Designing a minibinder for an AraC effector-binding domain

A glutamate lies among tyrosines on the strands of this binding site, placing a negative charge in aromatic surroundings. The target is an AraC effector-binding domain-containing protein from Bacteroidota, possibly just one domain of it. Every structure and binding effect described here is computed, not measured.

Target sequence: MNANIEIKEIPTLELAFITQIGHEGLGNAYAKLIQWAAPKGLLKEDSKMATIYHDSFKITDPDKVRMSACLILNEKTEVSGEIGLTTIEKGKFIVGHFEIGIHEFEKSWTGLFIWMNENGYKKAERNPFEIYHNNFNEHPEKIAIVDFYIPIE

Starting binder sequence: GAREGETLEERMMREAAEIVVKYLYIQGPRIKNRSPEERERFRELVRELREIVKDNPRMREVLDYILRELD

This is the structural model for those sequences.
Amino acid sequence: MNANIEIKEIPTLELAFITQIGHEGLGNAYAKLIQWAAPKGLLKEDSKMATIYHDSFKITDPDKVRMSACLILNEKTEVSGEIGLTTIEKGKFIVGHFEIGIHEFEKSWTGLFIWMNENGYKKAERNPFEIYHNNFNEHPEKIAIVDFYIPIE
Amino acid sequence: GAREGETLEERMMREAAEIVVKYLYIQGPRIKNRSPEERERFRELVRELREIVKDNPRMREVLDYILRELD
């Protein structure tokens, strides 16, 4: 497993989001976020996208997993219509830094939850999420550089 | 990475498509035992995304692989 696992205090994140059920609408959700953000000058060279998981994809039908497509915001922003604002509140997280192929995402999440249990941490009643740091196919090895976050008590 | 002449919006749209392709790649094998209607809807989604990322040869390759797995 190509991972670095740490316990980190994460500052409050501000996010614009659209929640979708299943994979079918996720692309449209991200497209709407980006198209909304661009004319407002909210897209920066260091802008990050995130996915917040509201259901476990291990036990939930793929077409029924609720996910939020998110754009992390660097400034106070007003939203309207189907785009919402949310925060990931400051707190303690297990953070796994993974450099993995797309076929390794499921087992990497499973491994991170196993690590949590083996090390005696308890998941908080908040949602896990991931933050992407690269274009997967532009990496020389065609891998994602991604951080997985499990909120802990 | 930005491409020559690519705006930030275009780059982030391409990045978003890559995130979606990841989910389609993971879910493809789980979908092939669905009804013919559900599988065709999934194929249509993959084709639409393929058009969005058509100037990305590596992403086209992944999407073409997914389509072959659903045949």

The binder has 71 residues in three helices, and its first helix makes most of the contacts. Each step edits the reference, meaning the best design so far. Edited residues always belong to the binder, and the partners they touch belong to the target.

Step 1. Problem: What follows from arginine in place of Glu15, phenylalanine in place of Tyr25 and lysine in place of Arg58? Glu15 touches target Asn135, Tyr25 rests against Ile102 and His103, and Arg58 meets Lys142. Solution: The combination is expected to hurt. The variant cannot be placed reliably on the target. The charge reversal at 15 is the boldest edit, but its share is unknown.

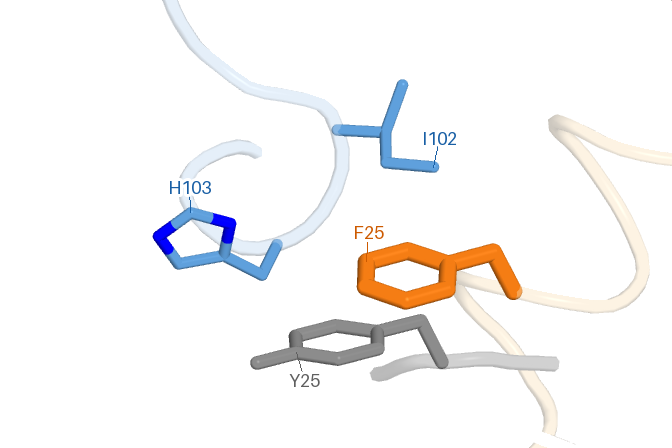
Phenylalanine in place of Tyr25 near target Ile102 and His103, with the old side chain gray, the new one orange and target residues blue. In every panel, a dashed line is a polar contact in that particular model; the text goes by what most predictions agree on, which may be fewer bonds.

Step 2. Problem: How does the binder fare with glutamate in place of Arg14, asparagine in place of Arg34 and phenylalanine in place of Leu45? Arg14 forms a salt bridge with target Glu138, Arg34 pairs with Asp61 and Asp63, and Leu45 touches Glu24. Solution: It scores below the reference, and its position is uncertain. Removing positive partners for the target's acidic residues is a plausible cause.

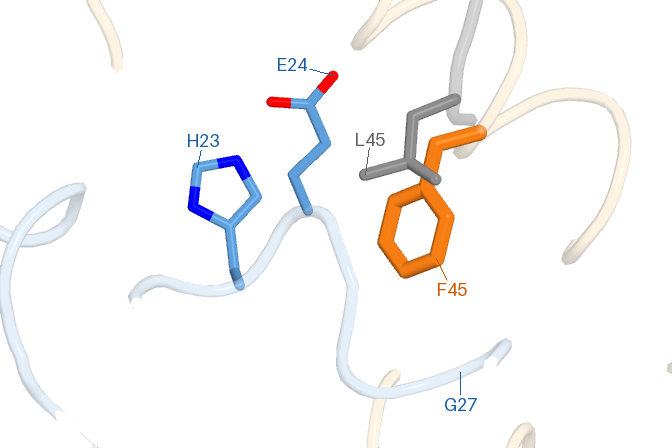
Phenylalanine in place of Leu45, laid onto the earlier pose, near target His23, Glu24 and Gly27.

Step 3. Problem: What about alanine in place of Val20 and glutamate in place of Tyr23? Val20 contacts target Leu26. Tyr23 nestles against Leu26, Tyr53 and Met67, hydrogen bonding to Tyr53 and Glu130. Solution: The pair is expected to help greatly and enters the reference. Ala20 grazes target Gly27, while Glu23 hydrogen bonds to His23 and still touches Leu26. Smaller side chains may let the helix settle more comfortably. Yet Glu23 sits near the like-charged Glu130, and some nonpolar contacts elsewhere disappear, so the contacts do not fully explain the gain.

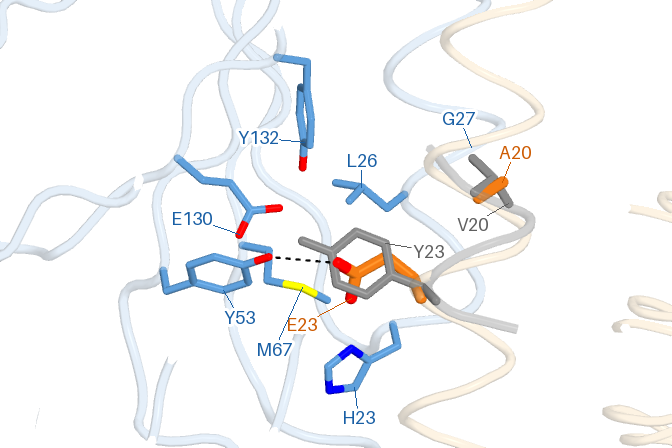
Glutamate in place of Tyr23 and alanine in place of Val20, near target His23, Leu26, Gly27, Tyr53 and Glu130.

Step 4. Problem: What comes of aspartate in place of Glu15 and lysine in place of Leu24? Glu15 now touches target Met49 as well as Asn135, and Leu24 lies against Glu24. Solution: The edits are predicted to be very harmful, leaving no dependable binding arrangement. Aspartate's shorter chain may present charge to Met49 with little hydrocarbon to offer, though the lysine could also matter.

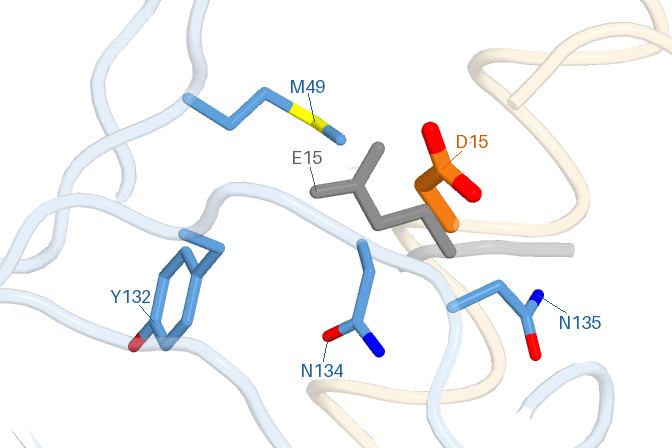
Aspartate in place of Glu15, near target Met49, Tyr132 and Asn135.

Step 5. Problem: Suppose aspartate in place of Glu15 comes with aspartate in place of Glu6 and alanine in place of Arg30? Glu15 contacts target Met49 and Asn135, Glu6 lies near the like-charged Glu138, and Arg30 touches Pro62 and pairs with Glu106. Solution: This variant scores far below the reference, with its placement unresolved. Asp15 is again a suspect, but alanine also forfeits the salt bridge at 30.

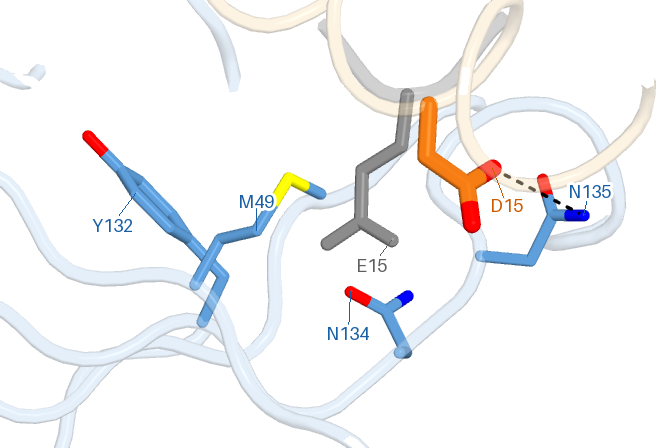
Aspartate in place of Glu15, beside target Met49, Asn134 and Asn135.

Step 6. Problem: What happens with methionine in place of Glu23, glutamate in place of Gln27, lysine in place of Arg58 and asparagine in place of Met59? Glu23 hydrogen bonds to target His23, and Gln27 to the backbone of Glu24. Arg58 touches Lys142, and Met59 touches Ile102. Solution: The set is expected to hurt badly, and no clear pose emerges. Neither methionine nor a charged glutamate is likely to preserve the old hydrogen bond at its position.

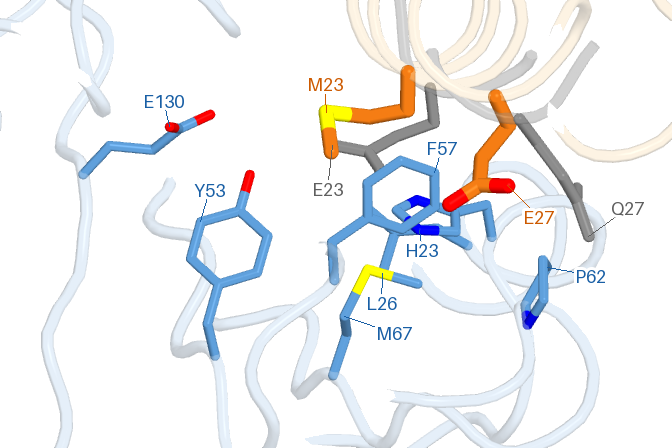
Methionine in place of Glu23 and glutamate in place of Gln27, laid onto the earlier pose, near target His23, Tyr53, Pro62 and Met67.

Step 7. Problem: How do leucine in place of Glu18 and isoleucine in place of Glu23 compare? Glu18 hydrogen bonds to the backbone of target Phe136 and Asn137, and Glu23 to His23. Solution: They score far below the reference, with no trustworthy pose. Both new side chains are pure hydrocarbon, so lost hydrogen bonds probably contribute.

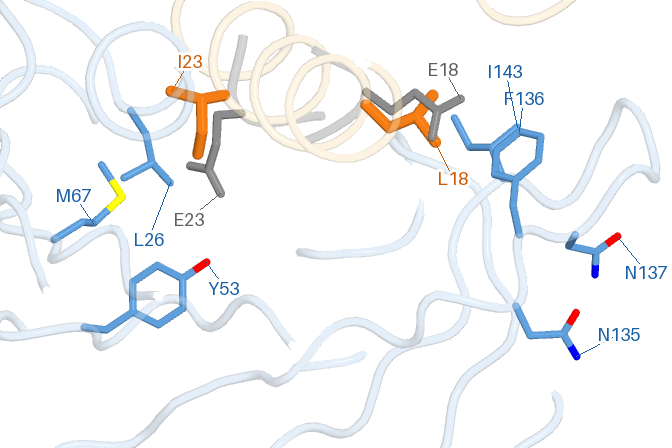
Isoleucine in place of Glu23 and leucine in place of Glu18, near target Leu26, Tyr53, Phe136 and Asn137.

Step 8. Problem: What is the effect of alanine in place of Leu8 and tyrosine in place of Glu23? Leu8 covers target Leu43, Lys44 and Glu45, while Glu23 touches His23 and Leu26. Solution: This is predicted to be very harmful, and the binder's location becomes doubtful. The edits likely strip packing from the start of the helix while restoring bulk at 23.

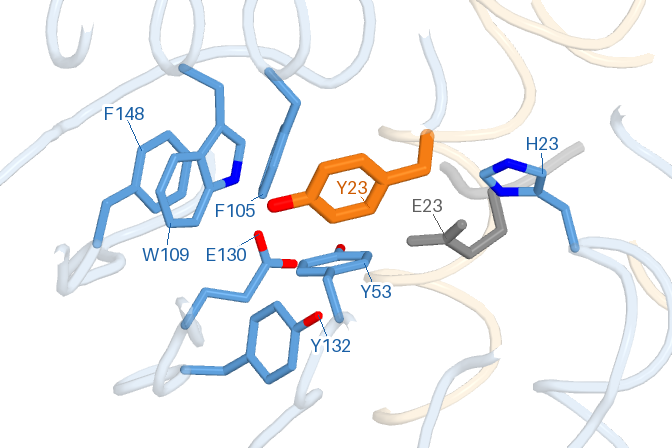
Tyrosine in place of Glu23, laid onto the earlier pose, near target His23, Tyr53, Glu130 and Tyr132.

Step 9. Problem: And leucine in place of Glu18, paired with leucine in place of Ile26? Glu18 holds the backbone of target Phe136 and Asn137, while Ile26 brushes His23, Phe105 and Glu106. Solution: The pair is expected to hurt considerably. Leu18 still touches target Phe136 but loses the backbone hydrogen bonds, and binder Leu26 only skims Glu106. The missing bonds are the likelier cause, since backbone amides are good partners for a carboxylate.

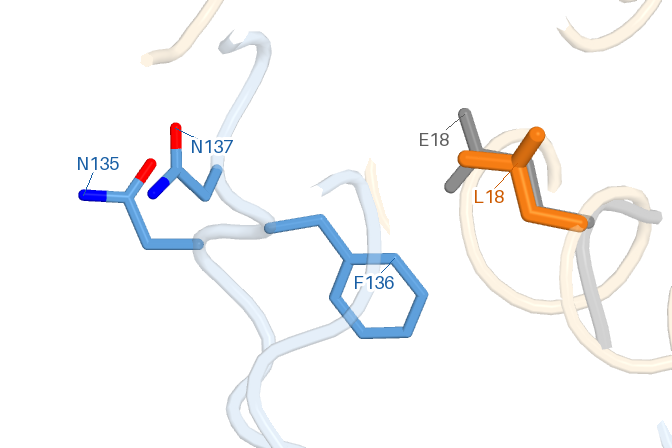
Leucine in place of Glu18, near target Asn135, Phe136 and Asn137.

Step 10. Problem: What results from glycine in place of Ala16, tyrosine in place of Leu24, methionine in place of Ile31 and asparagine in place of Arg34? Ala16 sits against target Tyr30, Leu24 touches Glu24, Ile31 grazes Asp63, and Arg34 pairs with Asp61 and Asp63. Solution: The design scores far below the reference and cannot be positioned with confidence. Glycine may loosen the helix, and asparagine cannot form salt bridges.

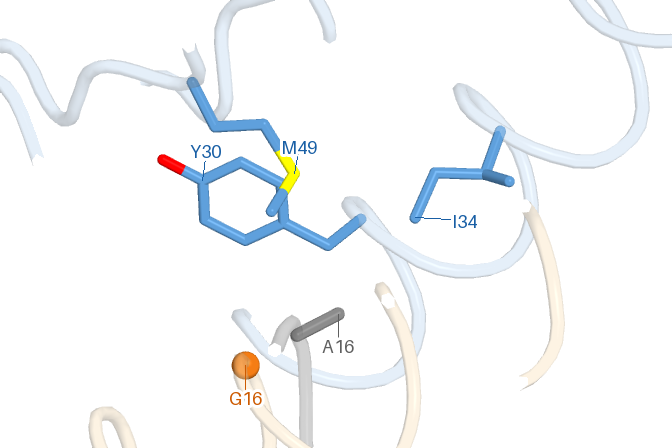
Glycine in place of Ala16, laid onto the earlier pose, near target Tyr30, Ile34 and Met49.

Step 11. Problem: What about valine in place of Ile19, tryptophan in place of Val21, valine in place of Ile26 and histidine in place of Ile31? Ile19 contacts target Tyr30 and Tyr132. The others make light contact: Val21 with Ile102, Ile26 with His23, Phe105 and Glu106, and Ile31 with Asp63. Solution: Together they are predicted to be very harmful, with no settled pose. Valine may underfill the space by the tyrosines, and tryptophan may crowd its neighbors.

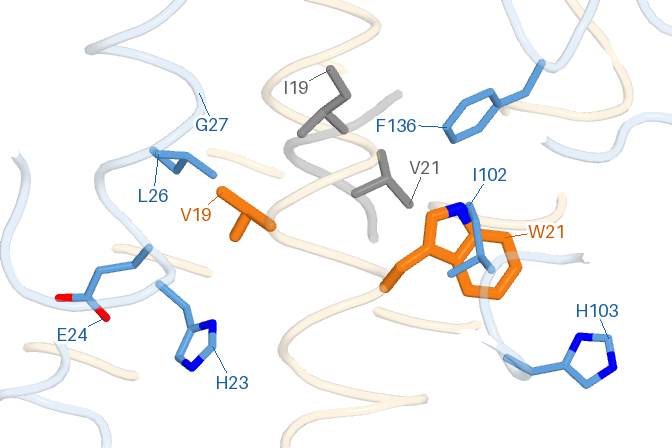
Valine in place of Ile19 and tryptophan in place of Val21, laid onto the earlier pose, near target Leu26, Ile102 and Phe136.

Step 12. Problem: How does tyrosine in place of Glu23 fare alongside serine in place of Arg34, aspartate in place of Asn56 and valine in place of Arg58? Glu23 bonds to target His23, Arg34 pairs with Asp61 and Asp63, Asn56 touches Asn137, and Arg58 touches Lys142. Solution: It scores far below the reference, and the arrangement is unreliable. Renewed bulk at 23 and lost charge at 34 echo earlier setbacks, though neither is isolated.

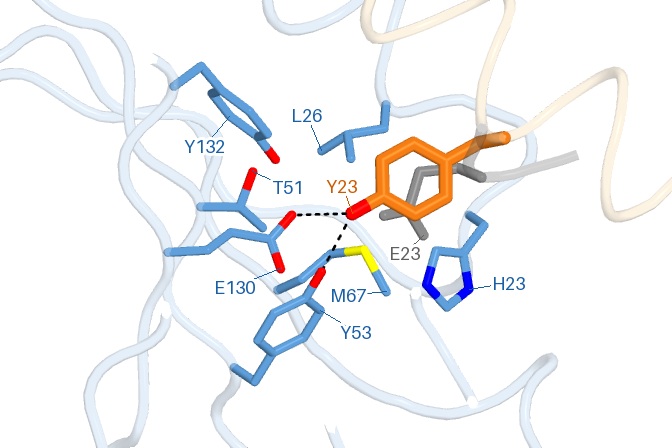
Tyrosine in place of Glu23, near target His23, Leu26, Tyr53 and Glu130.

Step 13. Problem: What do tyrosine in place of Arg14 and serine in place of Ala20 do? Arg14 hydrogen bonds to target Asn135 and pairs with Glu138, while Ala20 just reaches Gly27. Solution: They are expected to hurt severely, leaving the pose in doubt. Tyrosine gives up the salt bridge, and serine's hydroxyl may lack a partner.

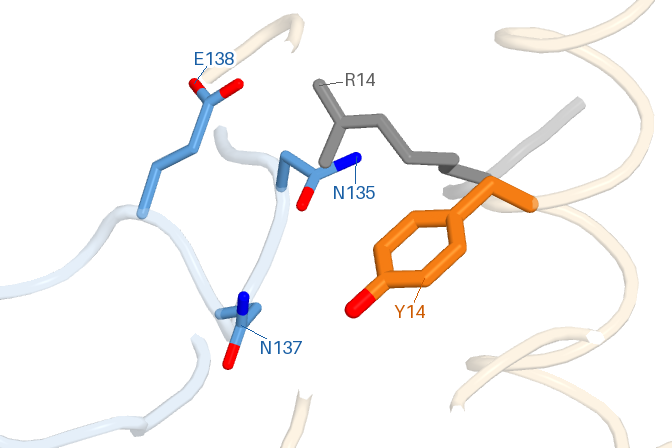
Tyrosine in place of Arg14, laid onto the earlier pose, near target Asn135, Asn137 and Glu138.

Step 14. Problem: What follows from valine in place of Leu45, aspartate in place of Arg58 and leucine in place of Met59? The old residues touch target Glu24, Lys142 and Ile102, respectively. Solution: The set is predicted to be helpful and is carried forward. Val45 keeps its contact, Leu59 only grazes Ile102, and Asp58 forms a salt bridge with Lys142. Turning like charges into opposite ones is the likeliest benefit, although the edits come together.

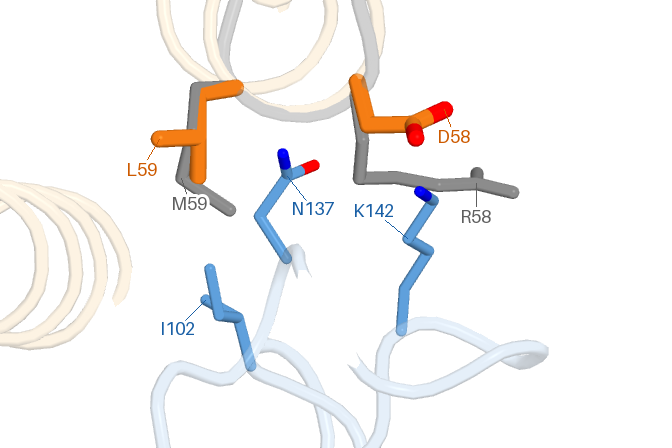
Aspartate in place of Arg58 and leucine in place of Met59, near target Ile102, Asn137 and Lys142.

Step 15. Problem: What happens with isoleucine in place of Arg41, arginine in place of Phe42 and methionine in place of Leu59? Arg41 forms a salt bridge with target Glu24, Phe42 brushes His23, and Leu59 brushes Ile102. Solution: The variant scores far below the reference. Ile41 makes no lasting contact, Arg42 takes over the bridge to Glu24, and Met59 touches Ile102 and Phe136. Elsewhere, binder Arg34 loses Asp61 and Ile31 leaves Pro62. That shift may matter, but the contacts hardly explain so large a drop.

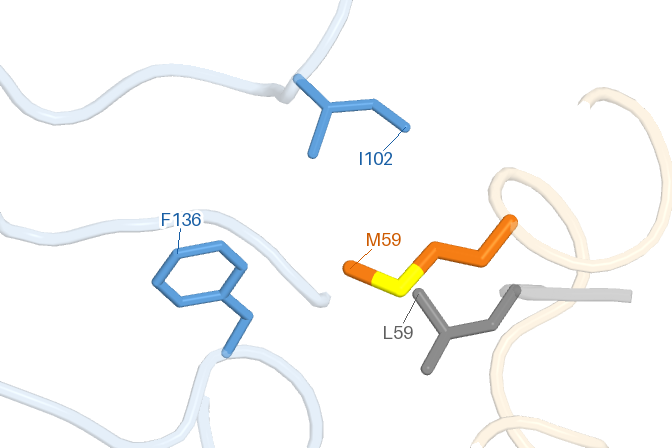
Methionine in place of Leu59, near target Ile102 and Phe136.

Step 16. Problem: What comes of arginine in place of Ala2, leucine in place of Arg3, alanine in place of Glu9 and leucine in place of Glu15? Ala2 and Arg3 graze target Glu138, with Arg3 also near Asn137. Glu9 touches Ala38, and Glu15 touches Met49. Solution: The edits are expected to help and join the reference. Arg2 and Ala9 make only faint contact and Leu3 nothing steady, but Leu15 fits against target Met49, Tyr132, Asn135 and Phe136. This largely nonpolar patch probably prefers leucine to a charge, consistent with the poor showing of variants bearing arginine or aspartate here. No variant isolates the leucine, however.

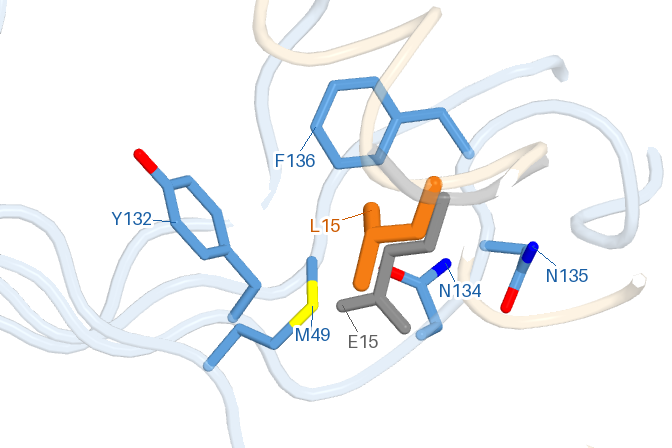
Leucine in place of Glu15, near target Met49, Tyr132, Asn135 and Phe136.

The best design combines steps 3, 14 and 16. It scores far above the start, and its interface is predicted with confidence.

Final binder sequence: GRLEGETLAERMMRLAAEIAVKELYIQGPRIKNRSPEERERFREVVRELREIVKDNPDLREVLDYILRELD

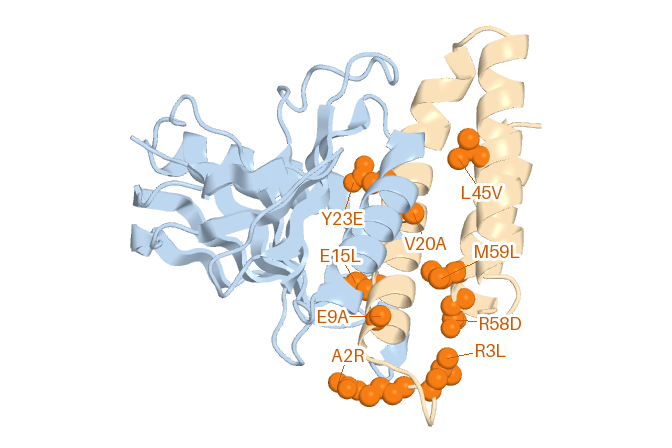
The final complex, with the target pale blue, the binder pale orange and side chains that differ from the start as orange spheres.

What does this target want? The predictions favor a helix with a nonpolar face: binder Leu8, Met12, Met13, Leu15, Ala16 and Ile19, laid across target Leu43, Ile34, Met49, Tyr30 and Tyr132. They favor a small alanine at binder position 20 together with glutamate at 23, which in the final model hydrogen bonds to target Tyr53. Beside it, binder Lys22 pairs with target Glu130, the glutamate among the tyrosines.

Around this face, the favored designs keep binder Glu18 on the backbone of target Phe136 and Asn137. They also match charges: binder Arg14 with Glu138, Arg30 with Glu106, Arg34 with Asp61 and Asp63, and Asp58 with Lys142.

The predictions argue against charge at binder position 15, hydrocarbon at 18, bulky or nonpolar residues at 23, and removal of those arginines. Because every step combines edits, each preference remains an inference.